Student: The target is the cobalamin biosynthesis protein CbiX from Halobacteroidaceae: MKTGVIILGHGSRTVEANQVFDSIVEMVKEEIDYEIVEKASMELAKPSLAQSIEKIVKAGVKKVIVVPLFLFPGIHIQEDIPKLLKLEQEKYPEVEFIFGRNIGADKKIAELMVERVKEVG

The starting minibinder is: SWEKAVVKMNIEELAEFIAAKGAEGQALVEESEKANPEEAERLMDEADRTFYIGNIAFLLLLGKLIEQQ

This is the structural model for those sequences.
């Protein structure tokens, strides 16, 4: 059974932010045991969530895991992602969509910051 | 613009800016819970924009942490 992973960002007009997001997605691809990993943006950048889902489903995926890369999930964003995934679930009833927990305030983020401080300290 | 400002910030400035945006956004959410429906929607929209700005600054912070390797 094929599983696809989508790393979902907000998208930005800032080239620098989009480049960092792309770098993080590439690092995820290098570390994860899933064969299919795609990026997506809510707005302001391509591909959209719908575009990435279509690509992954056409590749024969039966399970799609969507993980948002947001520190602050926002009121409208928190409502928008489940609504979009519900529409995709209706469009692809044979595919299981799993909405992963937002990155948020996470001990692993704190550990990364500690690690980087120690490298220069 | 705020975009140009955050691109120029160092790690310490970004961390402070992100924390400020989180606090500002949360305060707007709490204020919205006490407001009439029209005011509440305006405050929630402002909170979402504040959080969005914080999220972009967070990505930039992650980028600087990556560069320090």
């Amino acid at each position: 059974m094929k599983t696809g992973v989508i790393i979902l960002g907000h998208g930005s007009r800032t080239v620098e932010a989009n480049q960092v997001f792309d770098s993080i997605v590439e690092m995820v691809k290098e570390e994860i045991d899933y064969e299919i990993v795609e990026k997506a943006s809510m707005e302001l950048a391509k591909p959209s969530l719908a575009q990435s889902i279509e690509k992954i489903v056409k590749a024969g995926v039966k399970k799609v895991i969507v993980v948002p890369l947001f520190l602050f999930p926002g009121i409208h964003i928190q409502e928008d992602i489940p609504k979009l995934l519900k529409l995709e679930q209706e469009k692809y009833p044979e595919v299981e969509f799993i909405f992963g927990r937002n990155i948020g305030a996470d001990k692993k983020i704190a550990e990364l910051m500690v690690e980087r401080v120690k490298e220069v300290g | 613009s705020w975009e140009k400002a955050v691109v120029k910030m160092n790690i310490e400035e970004l961390a402070e800016f992100i924390a400020a945006k989180g606090a500002e956004g949360q305060a707007l959410v709490e204020e919205s819970e006490k407001a009439n429906p029209e005011e509440a929607e305006r405050l929630m929209d402002e909170a979402d924009r504040t959080f969005y700005i914080g999220n972009i600054a967070f990505l930039l912070l992650l980028g600087k942490l990556i560069e320090q390797q």

Tutor: Every structure and outcome here is computed, with nothing measured in a lab.

Student: What does D45Y+Y52F+N55V do to the starting design?

Tutor: Predicted affinity falls sharply. In the starting binder's third helix, Asp45 hydrogen-bonds to the target's His76, Tyr52 rests against its His10, and Asn55 hydrogen-bonds to the backbone of its Leu71 and Phe72. Valine's side chain cannot make such bonds, a plausible cost, but the mutant has no reliable placement to inspect. The start remains the current lead.

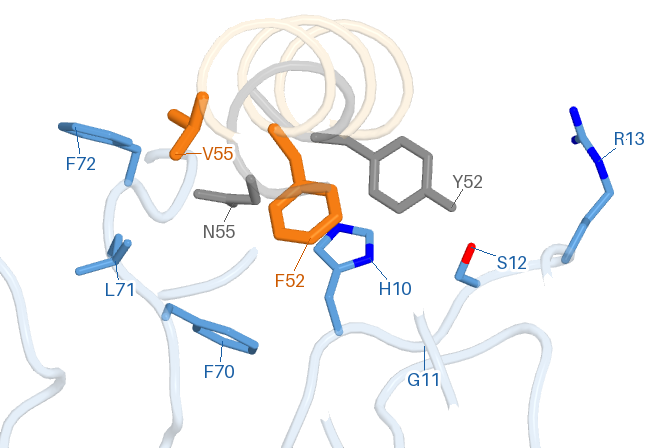
Y52F and N55V near the target's His10, Leu71 and Phe72, with old side chains gray, new ones orange and target residues blue. Each close-up shows one of several predicted models, with close polar atoms joined by dashes; the text goes by what most predictions agree on, which may be fewer bonds.

Student: How about I18N+G22N+N55D?

Tutor: It comes out behind in the prediction, with its position uncertain. Ile18 and Gly22, in the binder's second helix, face the target's Phe72, the first closely and the second only faintly. Asparagines make that hydrophobic contact polar, while Asp55 lacks the amide that lets asparagine donate hydrogen bonds. Either could matter.

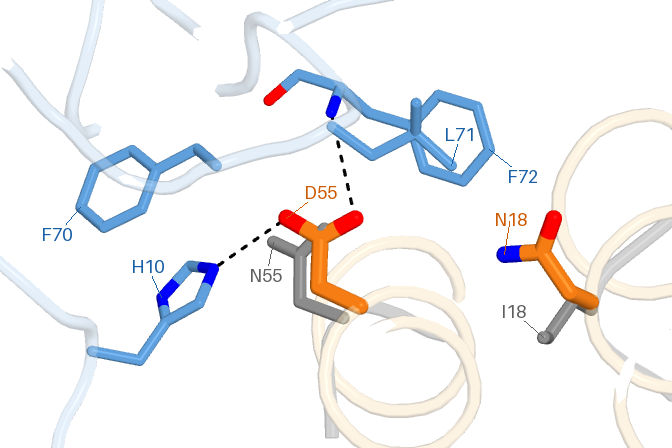
N55D and I18N beside the target's Leu71 and Phe72.

Student: And F58M+L61I?

Tutor: The modelled interaction gets weaker. The binder's Phe58 lies against the target's Leu71 and Ile109, whereas Leu61 just grazes the target's Met113. A flexible methionine may cover that patch less well than a flat ring, though no dependable structure confirms it.

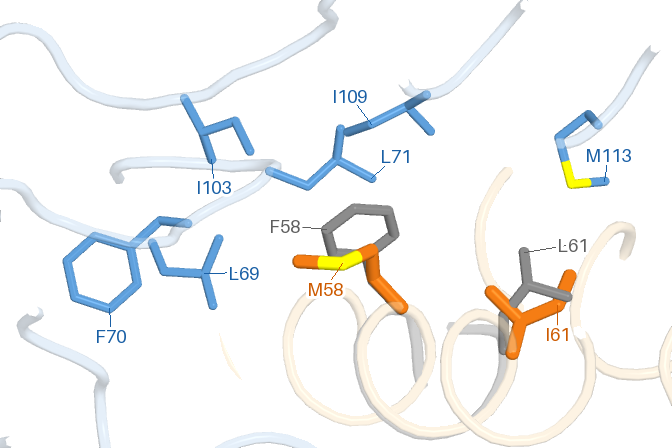
F58M and L61I near the target's Leu71, Ile109 and Met113.

Student: What happens with F51Y alone?

Tutor: Predicted affinity is essentially unchanged. Either ring at binder position 51 sits against the target's Phe72, so the hydroxyl seems tolerated without adding anything. The start is still the current lead.

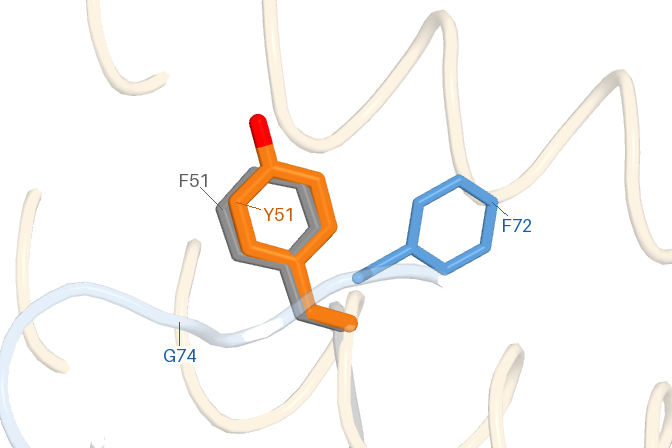
F51Y beside the target's Phe72 and Gly74.

Student: What about Y52Q+N55T+L60W?

Tutor: That is predicted to destabilize the complex severely, leaving no clear binding arrangement. The binder gives up the ring beside the target's His10 and shortens the side chain that reaches the Leu71 and Phe72 backbone. Tryptophan may also be too bulky where Leu60 meets the target's Glu16 and Ala17. These effects cannot be separated.

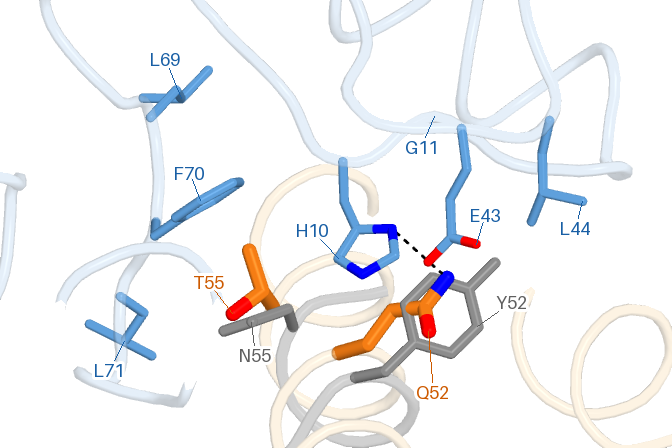
N55T and Y52Q near the target's His10, Leu44 and Leu71.

Student: How does G22Q+Y52D fare?

Tutor: Predicted affinity falls. Glutamine adds bulk to the binder near the target's Phe72, and aspartate puts a small, charged group where Tyr52 covers the target's His10. Losing that ring is a reasonable suspect, but the mutant's placement is too uncertain to say.

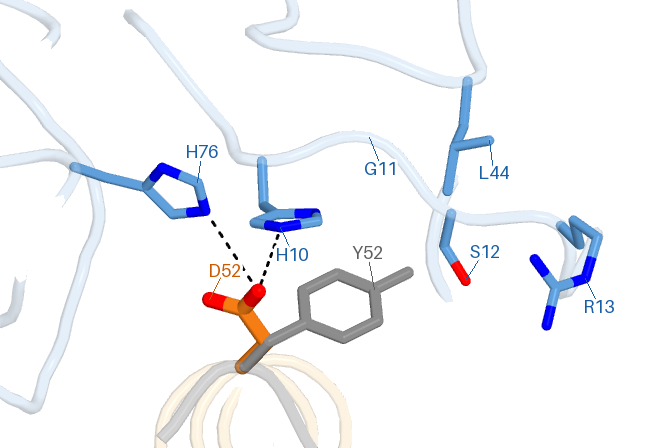
Y52D near the target's His10, Ser12 and Arg13.

Student: What comes of F51Y+I56T+F58W?

Tutor: The modelled interaction gets stronger, and this becomes the current lead. The binder's Ile56 only brushes the target, but Thr56 hydrogen-bonds to Ser12 and touches Thr14, a polar side chain suited to a polar loop. Trp58 keeps the target's Leu71 and Ile109 and spreads onto Leu69 and Phe70, while Tyr51 adds Gly74.

The binder's unchanged Tyr52 also gains the target's Ser12, Leu44 and a hydrogen bond to the Arg13 backbone, although Leu62 loses contact with Ile24. Since F51Y alone is neutral, the other two changes probably matter more.

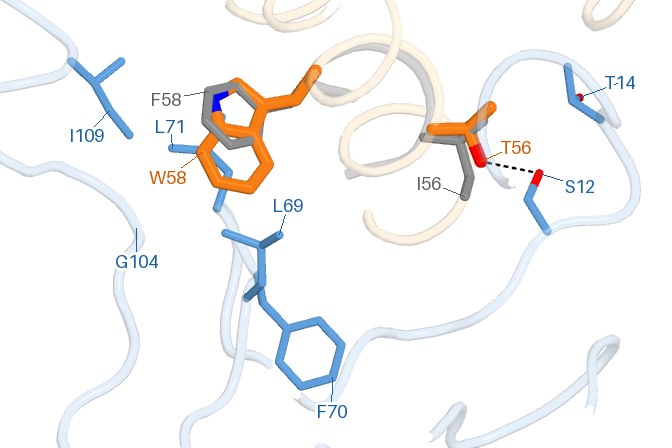
F58W and I56T with the target's Ser12, Thr14, Leu69, Phe70 and Leu71.

Student: From there, what does Y51L+G63P+I66F do?

Tutor: It lands far behind in the prediction, without a trustworthy placement. Leucine removes the binder's ring from the target's Phe72 and Gly74, and phenylalanine enlarges the side chain facing its Ile24 and Met27. Proline, replacing a glycine near the target's Val20, cannot donate a backbone hydrogen bond and may kink the binder's third helix.

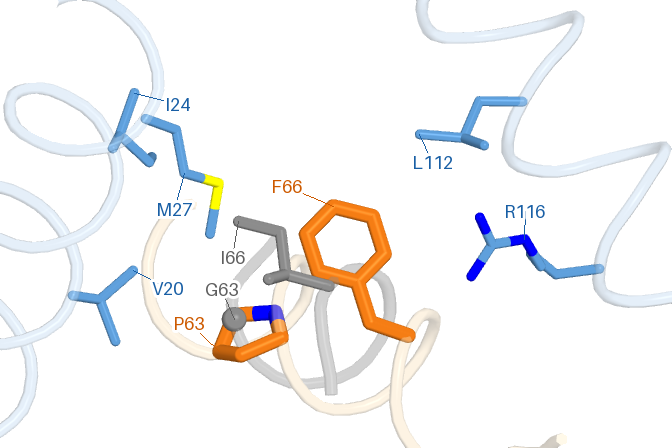
I66F and G63P near the target's Val20, Ile24 and Met27.

Student: And M44E by itself?

Tutor: This change is predicted to boost binding and joins the current lead. Like methionine, the binder's Glu44 leans on the target's Ile75, and the binder's Val29 now reaches Ile75 too. Glutamate may offer its carbon stem while leaving its charge in water, but no new salt bridge explains the gain.

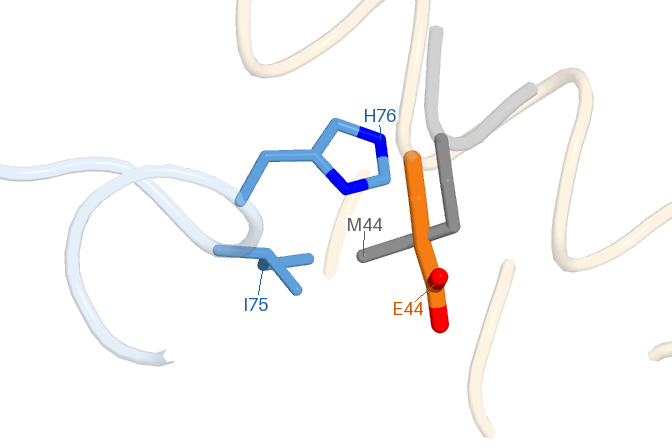
M44E beside the target's Ile75 and His76.

Student: What about Y51F+T56I+W58F, which restores three original residues?

Tutor: Predicted affinity falls, so the current lead stands. Binder position 56 loses its hydrogen bond to the target's Ser12, and position 58 retreats to Leu71 and Ile109. The binder's Tyr52 loses its added contacts too, although Leu59 picks up the target's Leu69. Phe51 keeps both of its neighbors, again pointing to Thr56 and Trp58 without separating them.

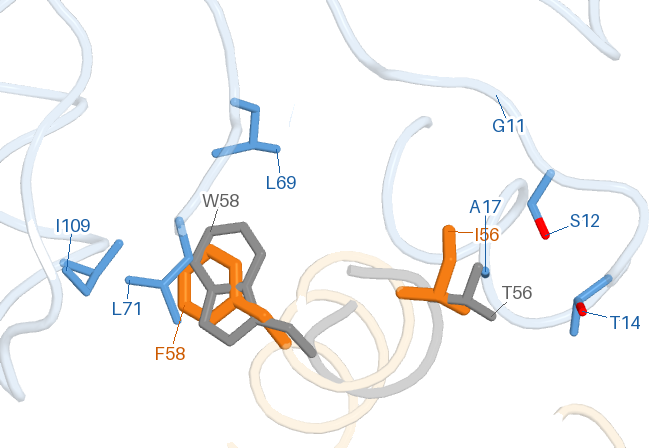
W58F and T56I with the target's Ser12, Thr14, Leu69 and Leu71.

Student: How does V7T+L59F turn out?

Tutor: It is predicted to diminish binding. The binder's Leu59 sits on Ala17 and Phe21 of a target helix, and phenylalanine extends to Val20, Ile24 and Leu69 as well. Meanwhile Thr7, in the binder's first helix, largely loses valine's contact with the target's Glu16. That loss or crowding by the ring could be responsible; touching more residues does not guarantee a better fit.

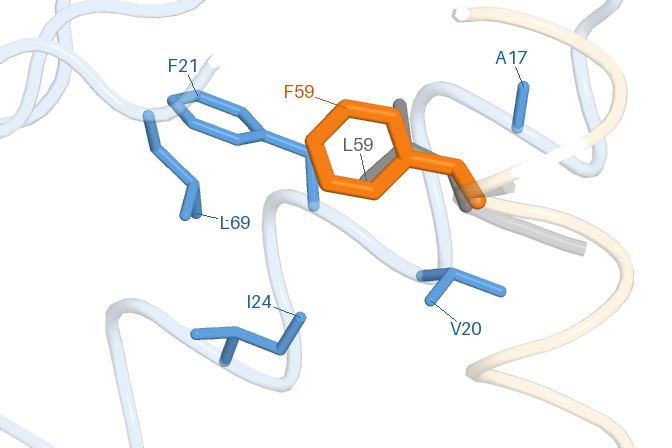
L59F among the target's Ala17, Val20, Phe21, Ile24 and Leu69.

Student: And L59Y+G63D?

Tutor: The modelled interaction gets much weaker, even though the binder's Tyr59 hydrogen-bonds to the backbone of the target's His10 and Leu69. Asp63 now presses on the target's Val20, which glycine scarcely reaches. A charge against that hydrophobic side chain, or an oversized ring at 59, may outweigh the new bonds.

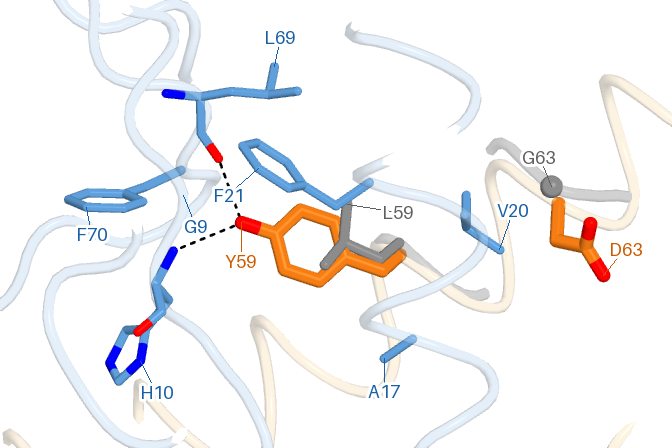
L59Y and G63D near the target's His10, Val20, Phe21 and Leu69.

Student: What is the effect of L59R+L65T?

Tutor: Predicted affinity falls steeply, and no convincing arrangement emerges. Arginine would bring a long, charged side chain to the target's nonpolar Ala17 and Phe21, probably a poor match. Threonine also replaces the binder's Leu65, which lies against the target's Met113 and Arg116, so the cause is not isolated.

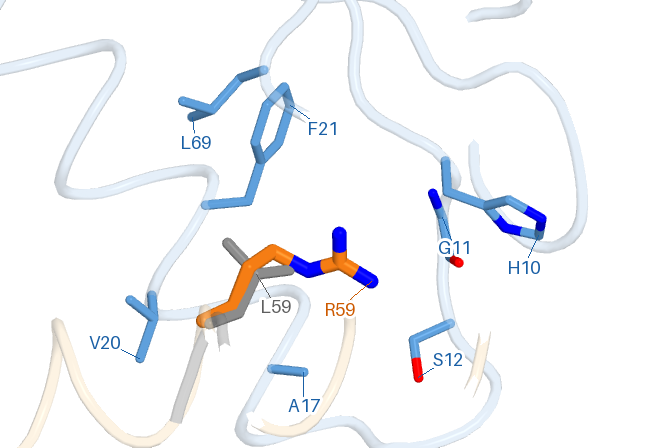
L59R, with the mutant overlaid on the earlier design's pose, near the target's Ala17, Val20 and Phe21.

Student: What about E41D+Y51E+L60H?

Tutor: This mutant comes out far behind in the prediction, with its placement unresolved. The binder's Glu41 hardly meets the target's His76, so shortening it seems the mildest change. Glu51 swaps a ring for a charge beside the target's Phe72, and His60 replaces the leucine resting on its Glu16 and Ala17. Both may spoil nonpolar packing.

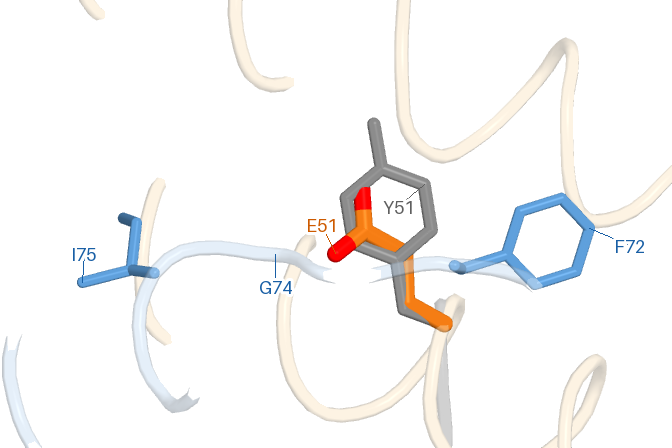
Y51E near the target's Phe72, Gly74 and Ile75.

Student: How does E33K+R49Y do?

Tutor: It is predicted to stabilize the complex and becomes the current lead. Neither original binder residue keeps a consistent contact with the target. Lys33, in the second helix, has none either, and Tyr49 only skims the target's Arg13. Removing a positive charge near that arginine might help, but the contacts do not really explain the result.

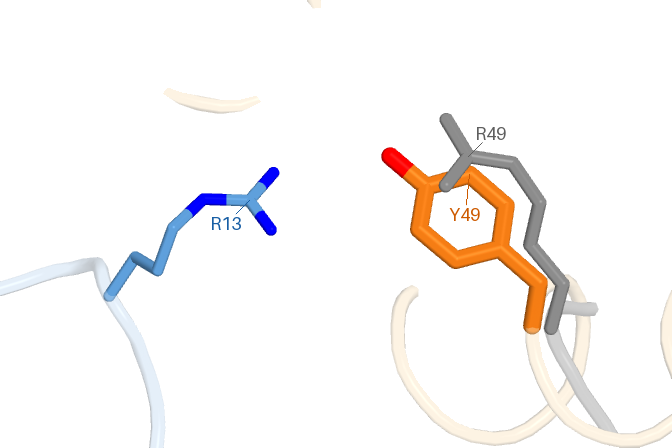
R49Y near the target's Arg13.

Student: And E44Y+Y49N+W58V?

Tutor: The modelled interaction gets far weaker. The binder's Tyr44 still meets the target's Ile75, while Asn49 loses the faint touch on Arg13. The clearest difference is at binder position 58: tryptophan spans the target's Leu69, Phe70, Leu71, Gly104 and Ile109, but valine reaches only Leu71. That patch probably needs a broad side chain.

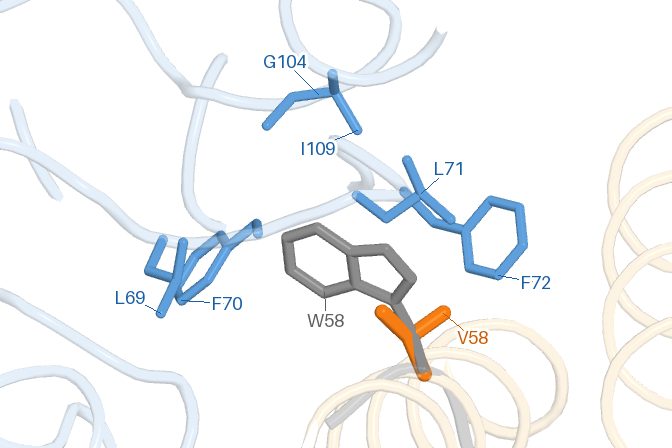
W58V with the target's Leu69, Phe70, Leu71, Gly104 and Ile109.

Student: What does P37G do?

Tutor: Predicted affinity holds about level. Neither proline nor glycine at this position, early in the binder's third helix, engages the target, which fits the lack of effect. The current lead keeps Pro37.

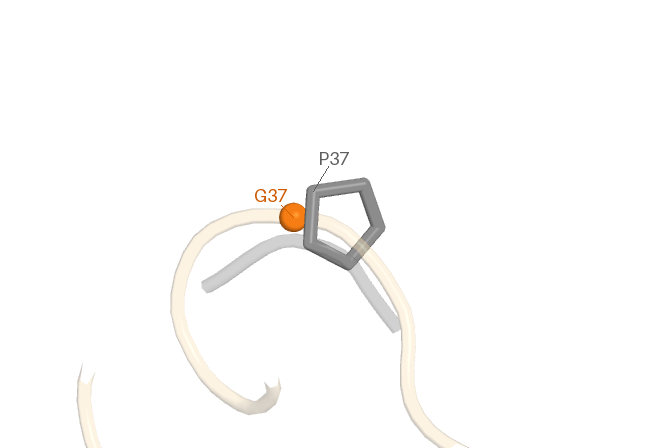
P37G, with no target residue close enough to be drawn.

Student: How about V6S+L65K?

Tutor: Predicted affinity rises, making this the current lead. Binder position 6 has no lasting target contact either way. Lys65 gives up leucine's packing on the target's Met113 and Arg116, along with a backbone hydrogen bond to Arg116. Elsewhere, the binder's Leu59 gains the target's Val20 and Trp58 loses Gly104. The helix may settle slightly differently, but these contacts leave the gain unexplained.

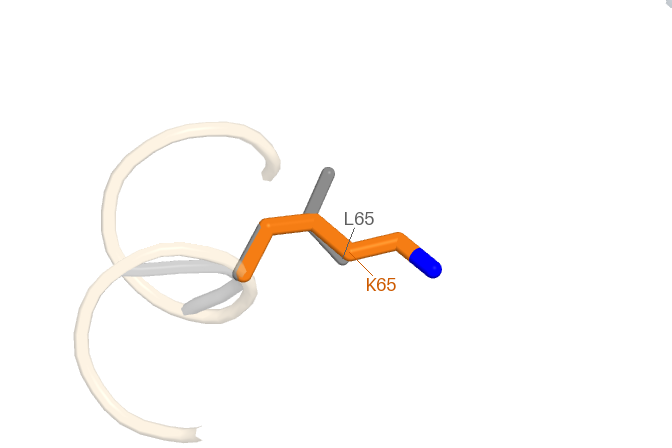
L65K, with the old binder overlaid on the new pose and no target residue close enough to be drawn.

Student: And V29Y+L59Q?

Tutor: That is predicted to diminish binding greatly, so neither change is kept. Tyr29, in the binder's second helix, touches the target's Ile75 just as valine does. Gln59 keeps Ala17 but loses the target's Val20 and Phe21, while the binder's Lys65 picks up Leu112. A polar amide at that hydrophobic spot is the likelier culprit, though it is not tested alone.

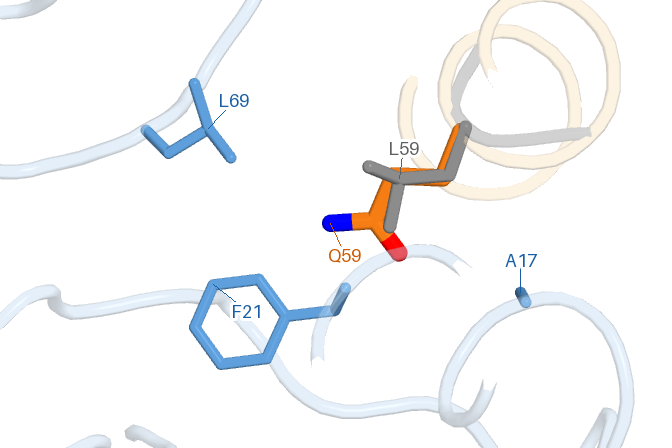
L59Q, with the old binder overlaid on the new pose, near the target's Ala17, Phe21 and Leu69.

Student: Which design is best overall?

Tutor: The one carrying V6S+E33K+M44E+R49Y+F51Y+I56T+F58W+L65K. It comes out far ahead of the start in the prediction, with a confidently modelled interface.

Its sequence is: SWEKASVKMNIEELAEFIAAKGAEGQALVEESKKANPEEAERLEDEADYTYYIGNTAWLLLLGKKIEQQ

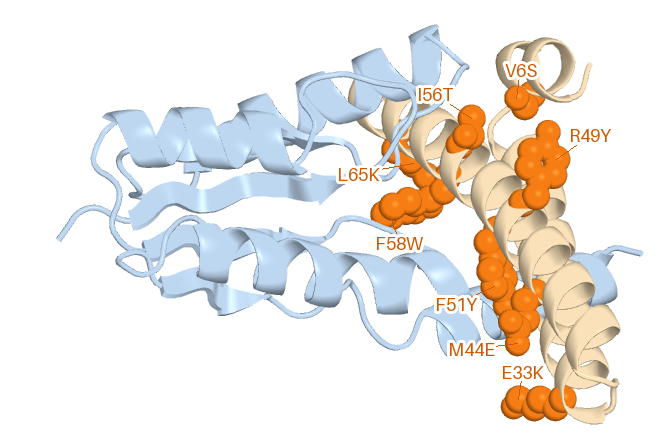
The whole final complex, with the target pale blue, the binder pale orange and side chains that differ from the start as orange spheres.

Student: So what does this target want from a binder?

Tutor: The predictions favor an interface carried mainly by the binder's third helix, with polar groups facing the target's backbone and polar side chains. Asp45 bonds to the target's His76, Asp48 to the Ile75 and His76 backbone, Asn55 to the Leu71 and Phe72 backbone, and Thr56 to Ser12. Tyr52 both covers the target's His10 and bonds to the Arg13 backbone.

Around these, they favor a phenylalanine or tyrosine at binder position 51 against the target's Phe72, and a broad tryptophan at 58 over its Leu69, Phe70 and Leu71. Position 59 appears to suit a medium-sized leucine against the target's Ala17, Val20 and Phe21, with the binder's Leu60, Leu62 and Ile66 continuing along that helix. At the edge, glutamate is favored over methionine at binder position 44.

They disfavor replacing the binder's Asn55, losing the rings at 51, 52 or 58, putting aromatic, polar or charged side chains at 59, and placing proline or aspartate at 63. Most of those changes come in combinations, so each warning is an inference about predicted binding.